An antibody Fv against a bacterial VbhA antitoxin domain

A serine sits where a loop of the target turns into a helix, and the starting antibody hydrogen-bonds to both its backbone and its side chain. That target is a bacterial antitoxin VbhA domain-containing protein. All the structures and binding effects we discuss are computed predictions, and none is measured.

Target: MGIKNDIEKFASDHKIALRDYQKSNLRNIEREYDGGKIDKDGVVNKVAFELKKEGRLLSSGEMRELKGKLH

Starting antibody: VH: EVQLQQSGPDLVKPGASVKISCKTSGYTFTDYNMHWVKQSHGKSLEWIGGIYPYNGKASYNQKFKDKATMTVDKSSSTGYMELRSLTSEDSAVYYCTREDLYIPGIIAFGYWGQGTLVTVSS VL: DIQMTQTTSSLSASLGDRVTITCSASQGIFRDLNWYQQKPDGTVKLLIYYAKYLASGVPSRFSGSGSGTDYSLTISNLEPEDIATYYCQQTYSFPLTFGGGTKLEIK

In silico complex, binder last:
């Protein structure tokens, strides 16, 4: 179970509908994380960036919750 | 040096609209979220919403969703907030502010404009 | 919405005093709390983020503490430029909300 699934679960729990291009970008984020290029803070930052492309800002609580859900 | 310079005070009539500007300098405008905050006389600060200047996408406090419209002009590094259907309850000082990036995953407003007084009078 | 309460609206102290300003949240906010200073001319600046970290350029006489629902800002060795109103803000959930402010006056 990779971090892409963790991120998608977070999005579902918060009623965030992911566009297809965003789902593709989550695969890229997962590759970077699995390859050691970014840590969990880097994942949270990239996910927050992805979501604000569609106008969804994350609160501090949501960003911490996301980080805590990443395997 | 980061600066957020707001437009001057406005005296407006009930039912009209007003558009407040927030011109920025000293940083890359499209890299940081901009937020708007209302301060009514005798009341606390209220968060109106935030906007991502790169694409102009905005998120609003539900209380202000039918009152305020935030926009940006990337070419002039300027944010705007329009208030419509003005009433005396809209009389306040309005601030633009920039979200900071001190620690990933943290929201903090590290830079503020000087405020714009809006007075709605009959 | 999370309500932020600063029960003390006005506070008077002498130069050199240690002053503590409190802020409570209507639910736990997990240290997602900032402190802002608003000078009498309306100028606002960030003092403290994530309950306890000093913003850039803020004097070390300012400190923040707290967890759960209860937070505080302490000013040690009060100086004349500390005349201001101090606001807490939670960032745990939207809408972001502020306390009602505590006005600090120097005798």

HC and LC mark the antibody's heavy and light chains, each numbered sequentially; residues without a prefix, like that serine, S60, are the target's. Each design mutates the template, our best sequence so far.

1. HC G110→D comes out about level in the prediction. Neither residue at this CDR-H3 position touches the target consistently, so the new charge has no evident partner. The template stays.

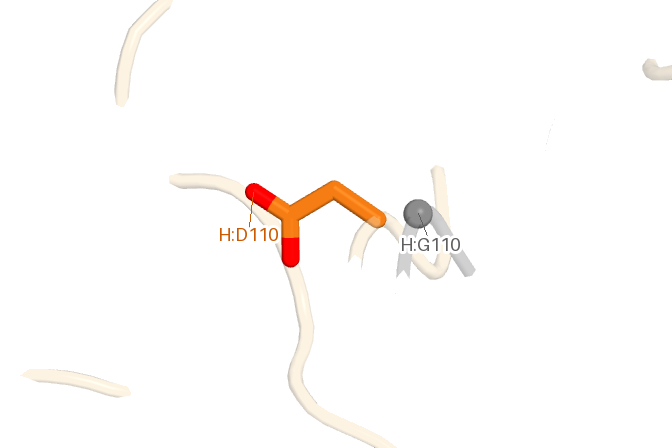
HC G110→D has no target residue near enough to draw; close-ups show old side chains in gray, new ones in orange and target residues in blue. Dashes in these pictures mark polar contacts in a single prediction; the text counts only contacts that most of the models share.

2. HC N33→Y is far inferior by the score. The asparagine, in CDR-H1, hydrogen-bonds to K52, whereas the tyrosine design finds no reliable binding mode. The ring is probably too large for this spot.

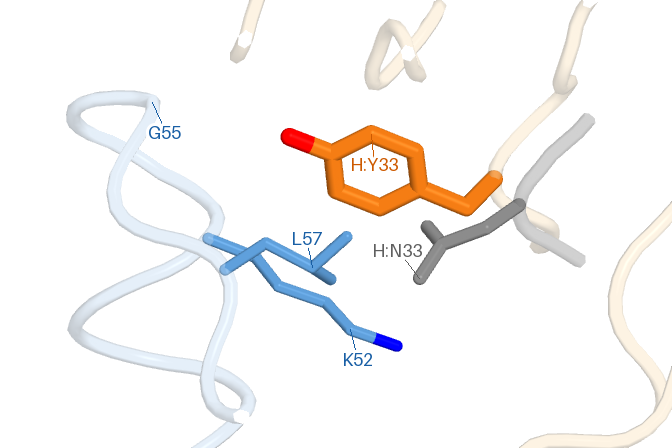
HC N33→Y, with K52, G55 and L57.

3. HC N33→S + HC I107→P comes out behind in the prediction. Serine loses the K52 hydrogen bond. In CDR-H3, isoleucine rests against S59 and M63, but proline only grazes S60 and M63. HC P104 also leaves N45, and new light-chain hydrogen bonds to S60 apparently fail to compensate. Either mutation could be responsible.

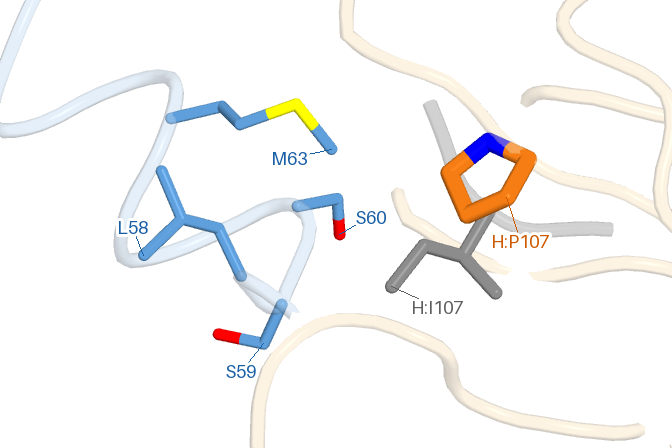
HC I107→P, with L58, S59, S60 and M63.

4. With LC F94→I, the design falls far behind in the prediction. This CDR-L3 phenylalanine lies along the loop of L57, L58 and S59, and isoleucine leaves the placement uncertain. A branched side chain seems a poor substitute for a broad, flat ring.

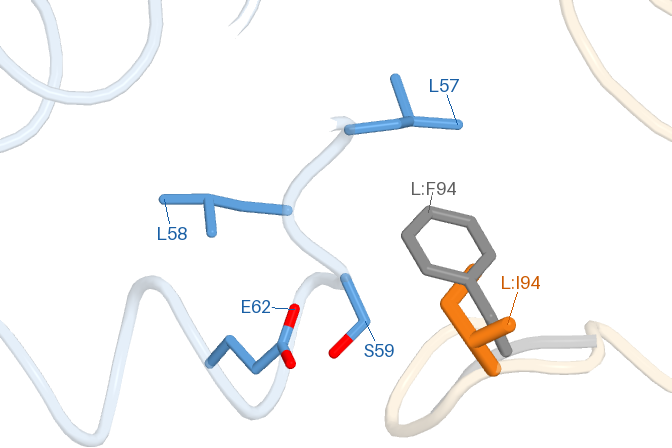
LC F94→I, with L57, L58, S59 and E62.

5. HC G50→L + HC I107→L is much inferior by the score, and no dependable complex emerges. The CDR-H2 glycine just reaches L57, so leucine may crowd it, while the second mutation reshapes the contact with S59 and M63. We cannot separate the two.

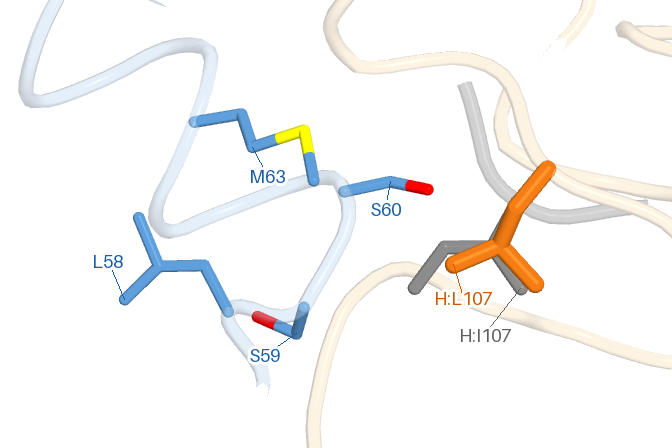
HC I107→L, with L58, S59, S60 and M63.

6. LC D32→S + LC T91→I ends up far behind in the prediction, with no trustworthy structure. The CDR-L1 aspartate forms a salt bridge with R64, and the CDR-L3 threonine bonds to S60 through both backbone and hydroxyl. Removing the charge, the hydroxyl or both could explain the loss.

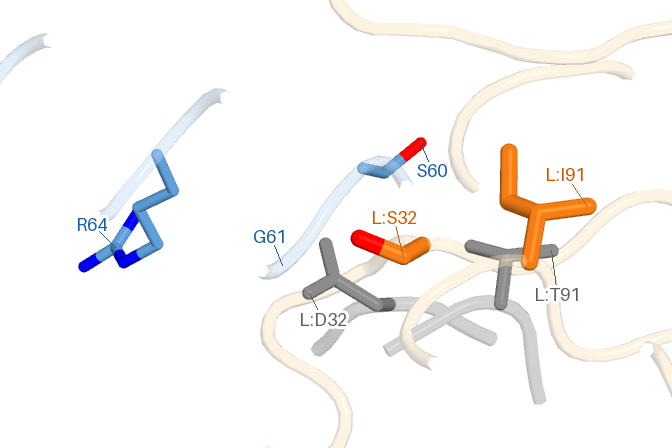
LC D32→S + LC T91→I, with S60, G61 and R64.

7. By the score, LC T91→V + LC F94→L is greatly inferior, and its placement is unresolved. Valine keeps threonine's shape but lacks the hydroxyl for S60, and leucine takes the ring off the L57–S59 loop. Both are plausible causes.

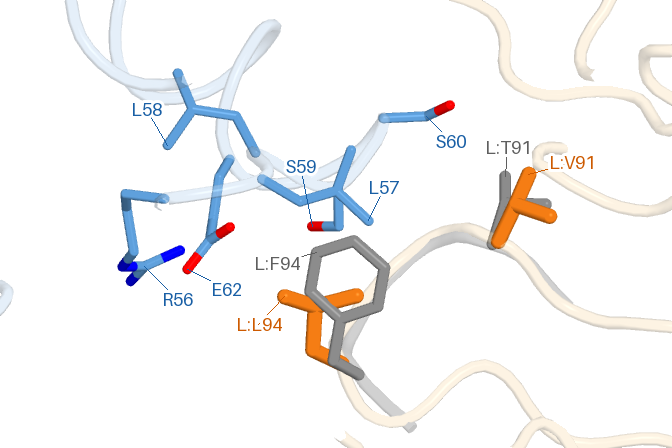
LC T91→V + LC F94→L, with L57, L58, S59 and S60.

8. HC G105→D comes out behind in the prediction. This CDR-H3 glycine brushes S60 and M63, while aspartate gives no convincing arrangement. The loop may need glycine's flexibility or small size here.

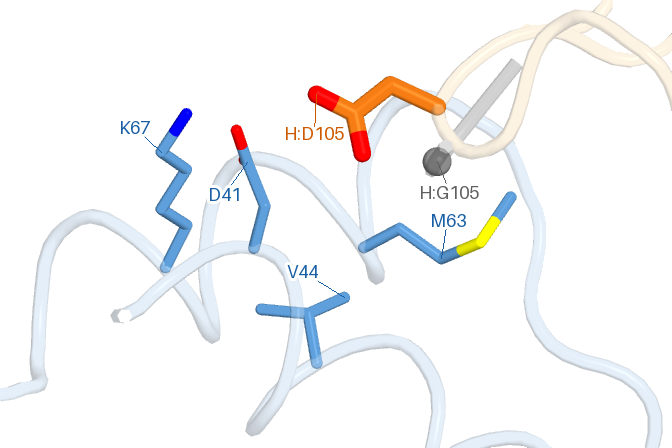
HC G105→D, with D41, V44, M63 and K67.

9. HC K57→D proves far inferior by the score. The CDR-H2 lysine lies against E54 and G55, and with aspartate the binding mode becomes uncertain. Putting a short acid beside E54 probably brings repulsion and gives up packing.

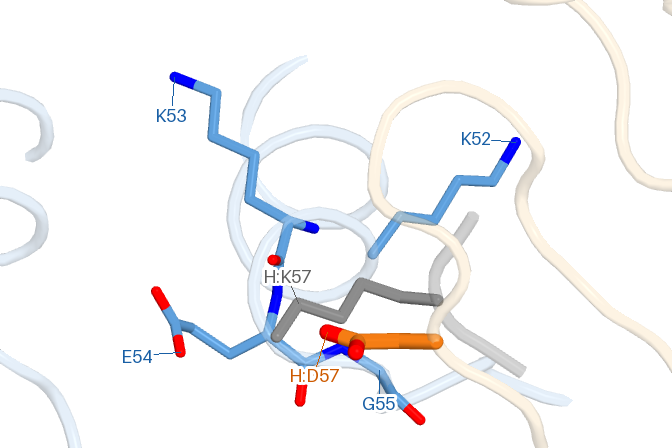
HC K57→D, with K52, K53, E54 and G55.

10. For LC Y50→E, the score is essentially unchanged. Both CDR-L2 side chains merely skim R64, so the acid gains no salt bridge, although LC F30 now leans on that arginine. We still have our starting template.

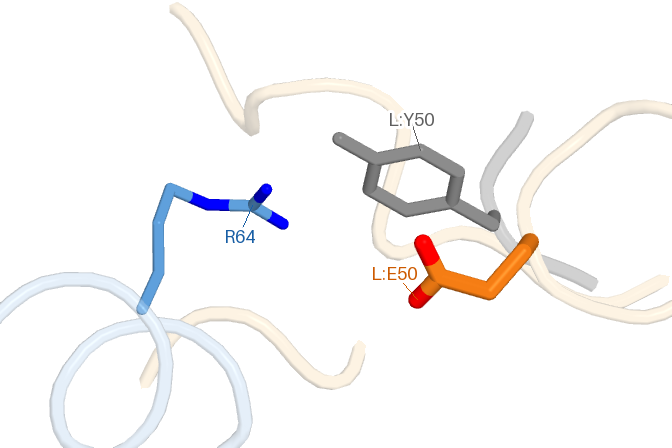
LC Y50→E, with R64.

11. HC N33→T + LC F94→Y comes out far ahead in the prediction. Threonine keeps the hydrogen bond to K52 and adds packing on L57, plausibly through the methyl group that serine lacks. Tyrosine preserves the ring along L57, L58 and S59. Neither is tested alone, so the credit goes to the pair, and this becomes the template.

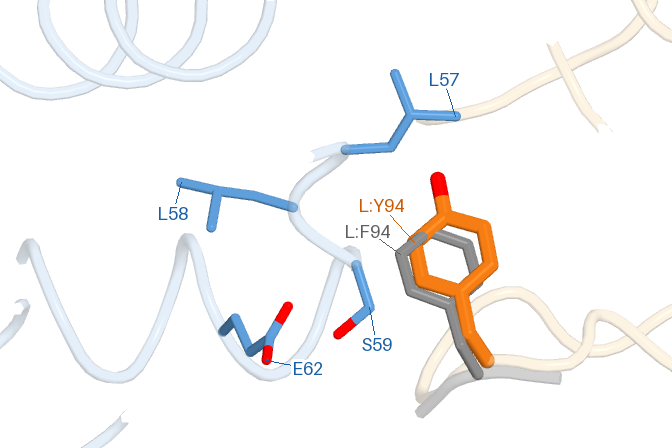
LC F94→Y, with L57, L58, S59 and E62.

12. HC N55→Y is superior by the score. In CDR-H2, a hydrogen bond to the K53 backbone gives way to packing against that residue. Lysine's long hydrocarbon stem can support an aromatic ring, which likely makes the trade worthwhile. We carry this mutation forward.

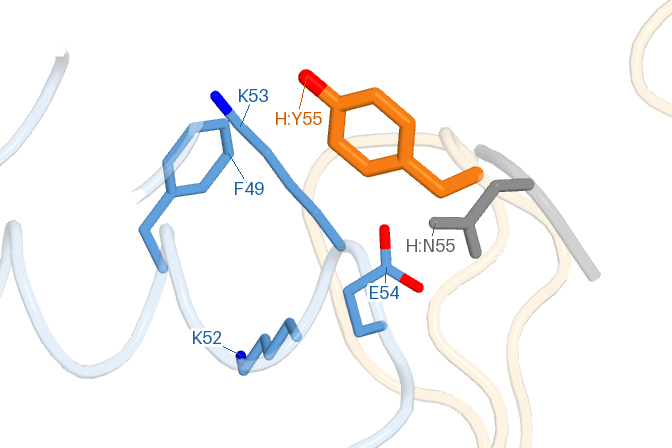
HC N55→Y, with F49, K52, K53 and E54.

13. LC D32→Q lands far behind in the prediction. Glutamine hydrogen-bonds to S60 and LC F30 settles against R64, but the salt bridge to R64 disappears, as does a backbone hydrogen bond from HC G105 to S60. Polarity alone seems unable to replace the negative charge.

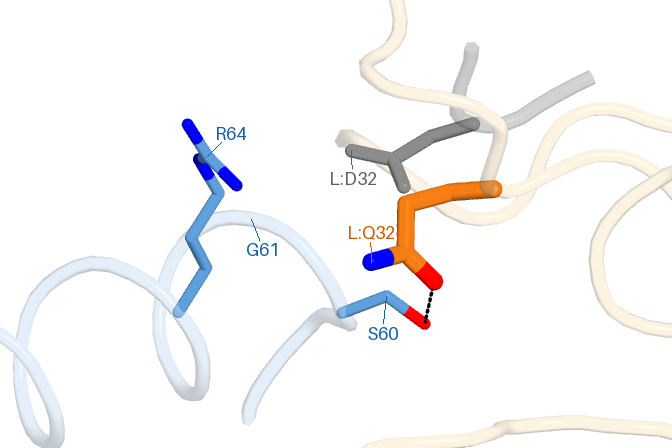
LC D32→Q, with S60, G61 and R64.

14. HC G50→E + LC Y50→A is markedly inferior by the score and yields no credible complex. The original residues only lightly touch L57 and R64, respectively. Since LC Y50 tolerates glutamate in design 10, we might suspect crowding where the glycine was, but neither mutation is isolated.

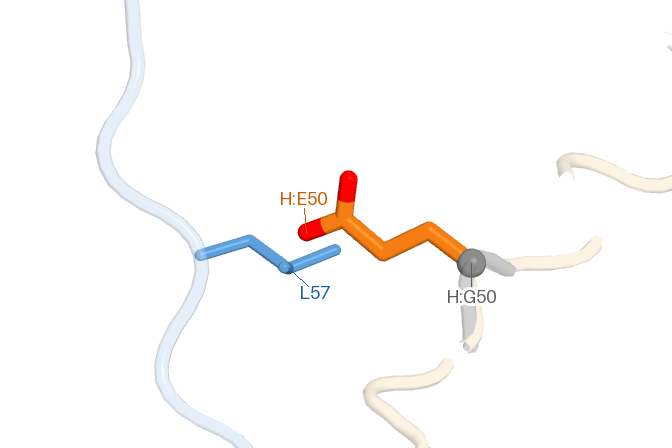
HC G50→E, laid onto the template's pose, with L57.

15. HC S59→N puts the design far behind in the prediction. Both side chains at this CDR-H2 position rest on L57, so the contacts do not explain the drop. Perhaps the larger amide fits poorly beside the leucine.

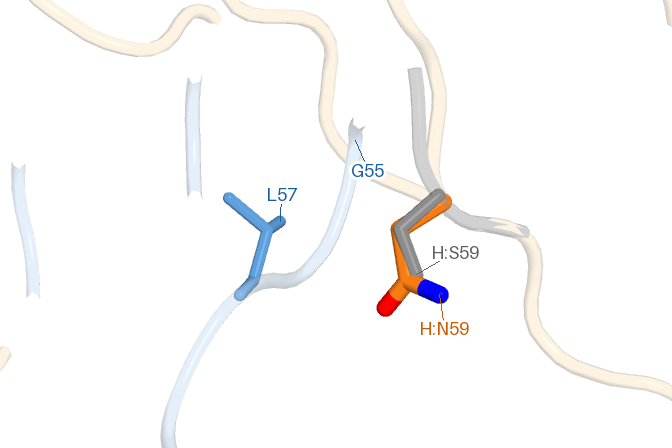
HC S59→N, with G55 and L57.

16. HC Y52→N + LC Y92→F is far inferior by the score, with no settled binding mode. The CDR-H2 ring normally covers F49 and K52. The CDR-L3 tyrosine lies on G61 and bonds to S59 and G61 through its backbone, which phenylalanine could also do. Losing the heavy-chain ring is thus the likelier cause, though unproven.

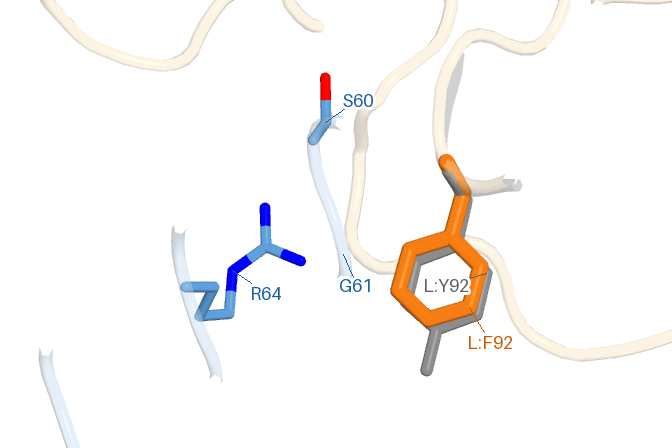
LC Y92→F, laid onto the template's pose, with S60, G61 and R64.

17. HC P104→D comes out ahead in the prediction. Proline, in CDR-H3, sits against D41 and N45. Aspartate instead forms salt bridges with R64 and K67, and also meets R64 through packing and a backbone hydrogen bond. Meanwhile HC L101 gains N45 and F49, and HC Y55 reaches Y21. These gains apparently outweigh the like charge of nearby D41, and we adopt this template.

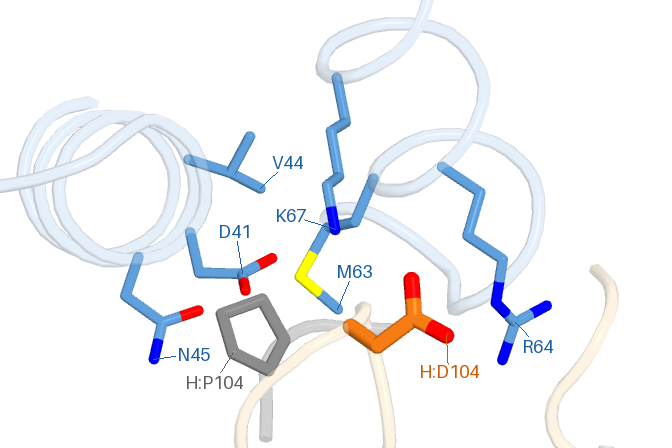
HC P104→D, with D41, N45, M63, R64 and K67.

18. HC Y102→F is roughly tied with the template by the score. This CDR-H3 residue bonds to N45 through its backbone both before and after, so the hydroxyl appears dispensable. The template keeps its tyrosine.

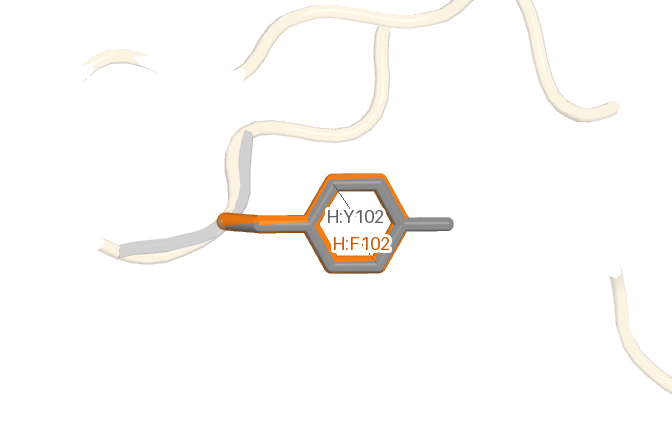
HC Y102→F, with no target residue near enough to draw.

The best overall is design 17, carrying HC N33→T + HC N55→Y + HC P104→D + LC F94→Y. It comes out far ahead of the start in the prediction, and its interface is modelled with confidence.

Final antibody: VH: EVQLQQSGPDLVKPGASVKISCKTSGYTFTDYTMHWVKQSHGKSLEWIGGIYPYYGKASYNQKFKDKATMTVDKSSSTGYMELRSLTSEDSAVYYCTREDLYIDGIIAFGYWGQGTLVTVSS VL: DIQMTQTTSSLSASLGDRVTITCSASQGIFRDLNWYQQKPDGTVKLLIYYAKYLASGVPSRFSGSGSGTDYSLTISNLEPEDIATYYCQQTYSYPLTFGGGTKLEIK

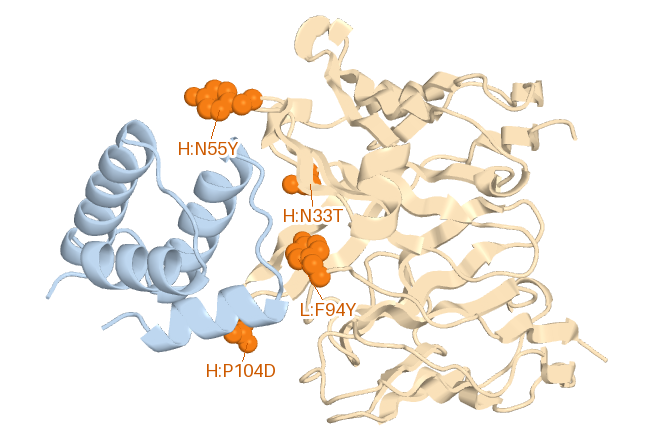
The final complex, with the target pale blue, the antibody pale orange and the mutated side chains as orange spheres.

What does this target want? The predictions favor acids that reach its basic residues: LC D32 at R64, HC D104 at R64 and K67, and the unmutated HC E99 at K52. They favor aromatic rings at LC 94, along the L57–S59 loop, and at HC 55, against K53, with HC Y52 retained over F49. Around L57 they favor small residues: threonine at HC 33, which also bonds to K52, serine at HC 59 and probably glycine at HC 50. The best design keeps LC T91, LC Y92 and HC G105 hydrogen-bonded to the S59–G61 stretch, with HC L101 and HC I107 against M63.

The predictions disfavor bulk beside L57, an aliphatic side chain at LC 94, a neutral one at LC 32, and aspartate at HC 57 or HC 105. An added acid appears to help only where it can actually pair with a positive charge.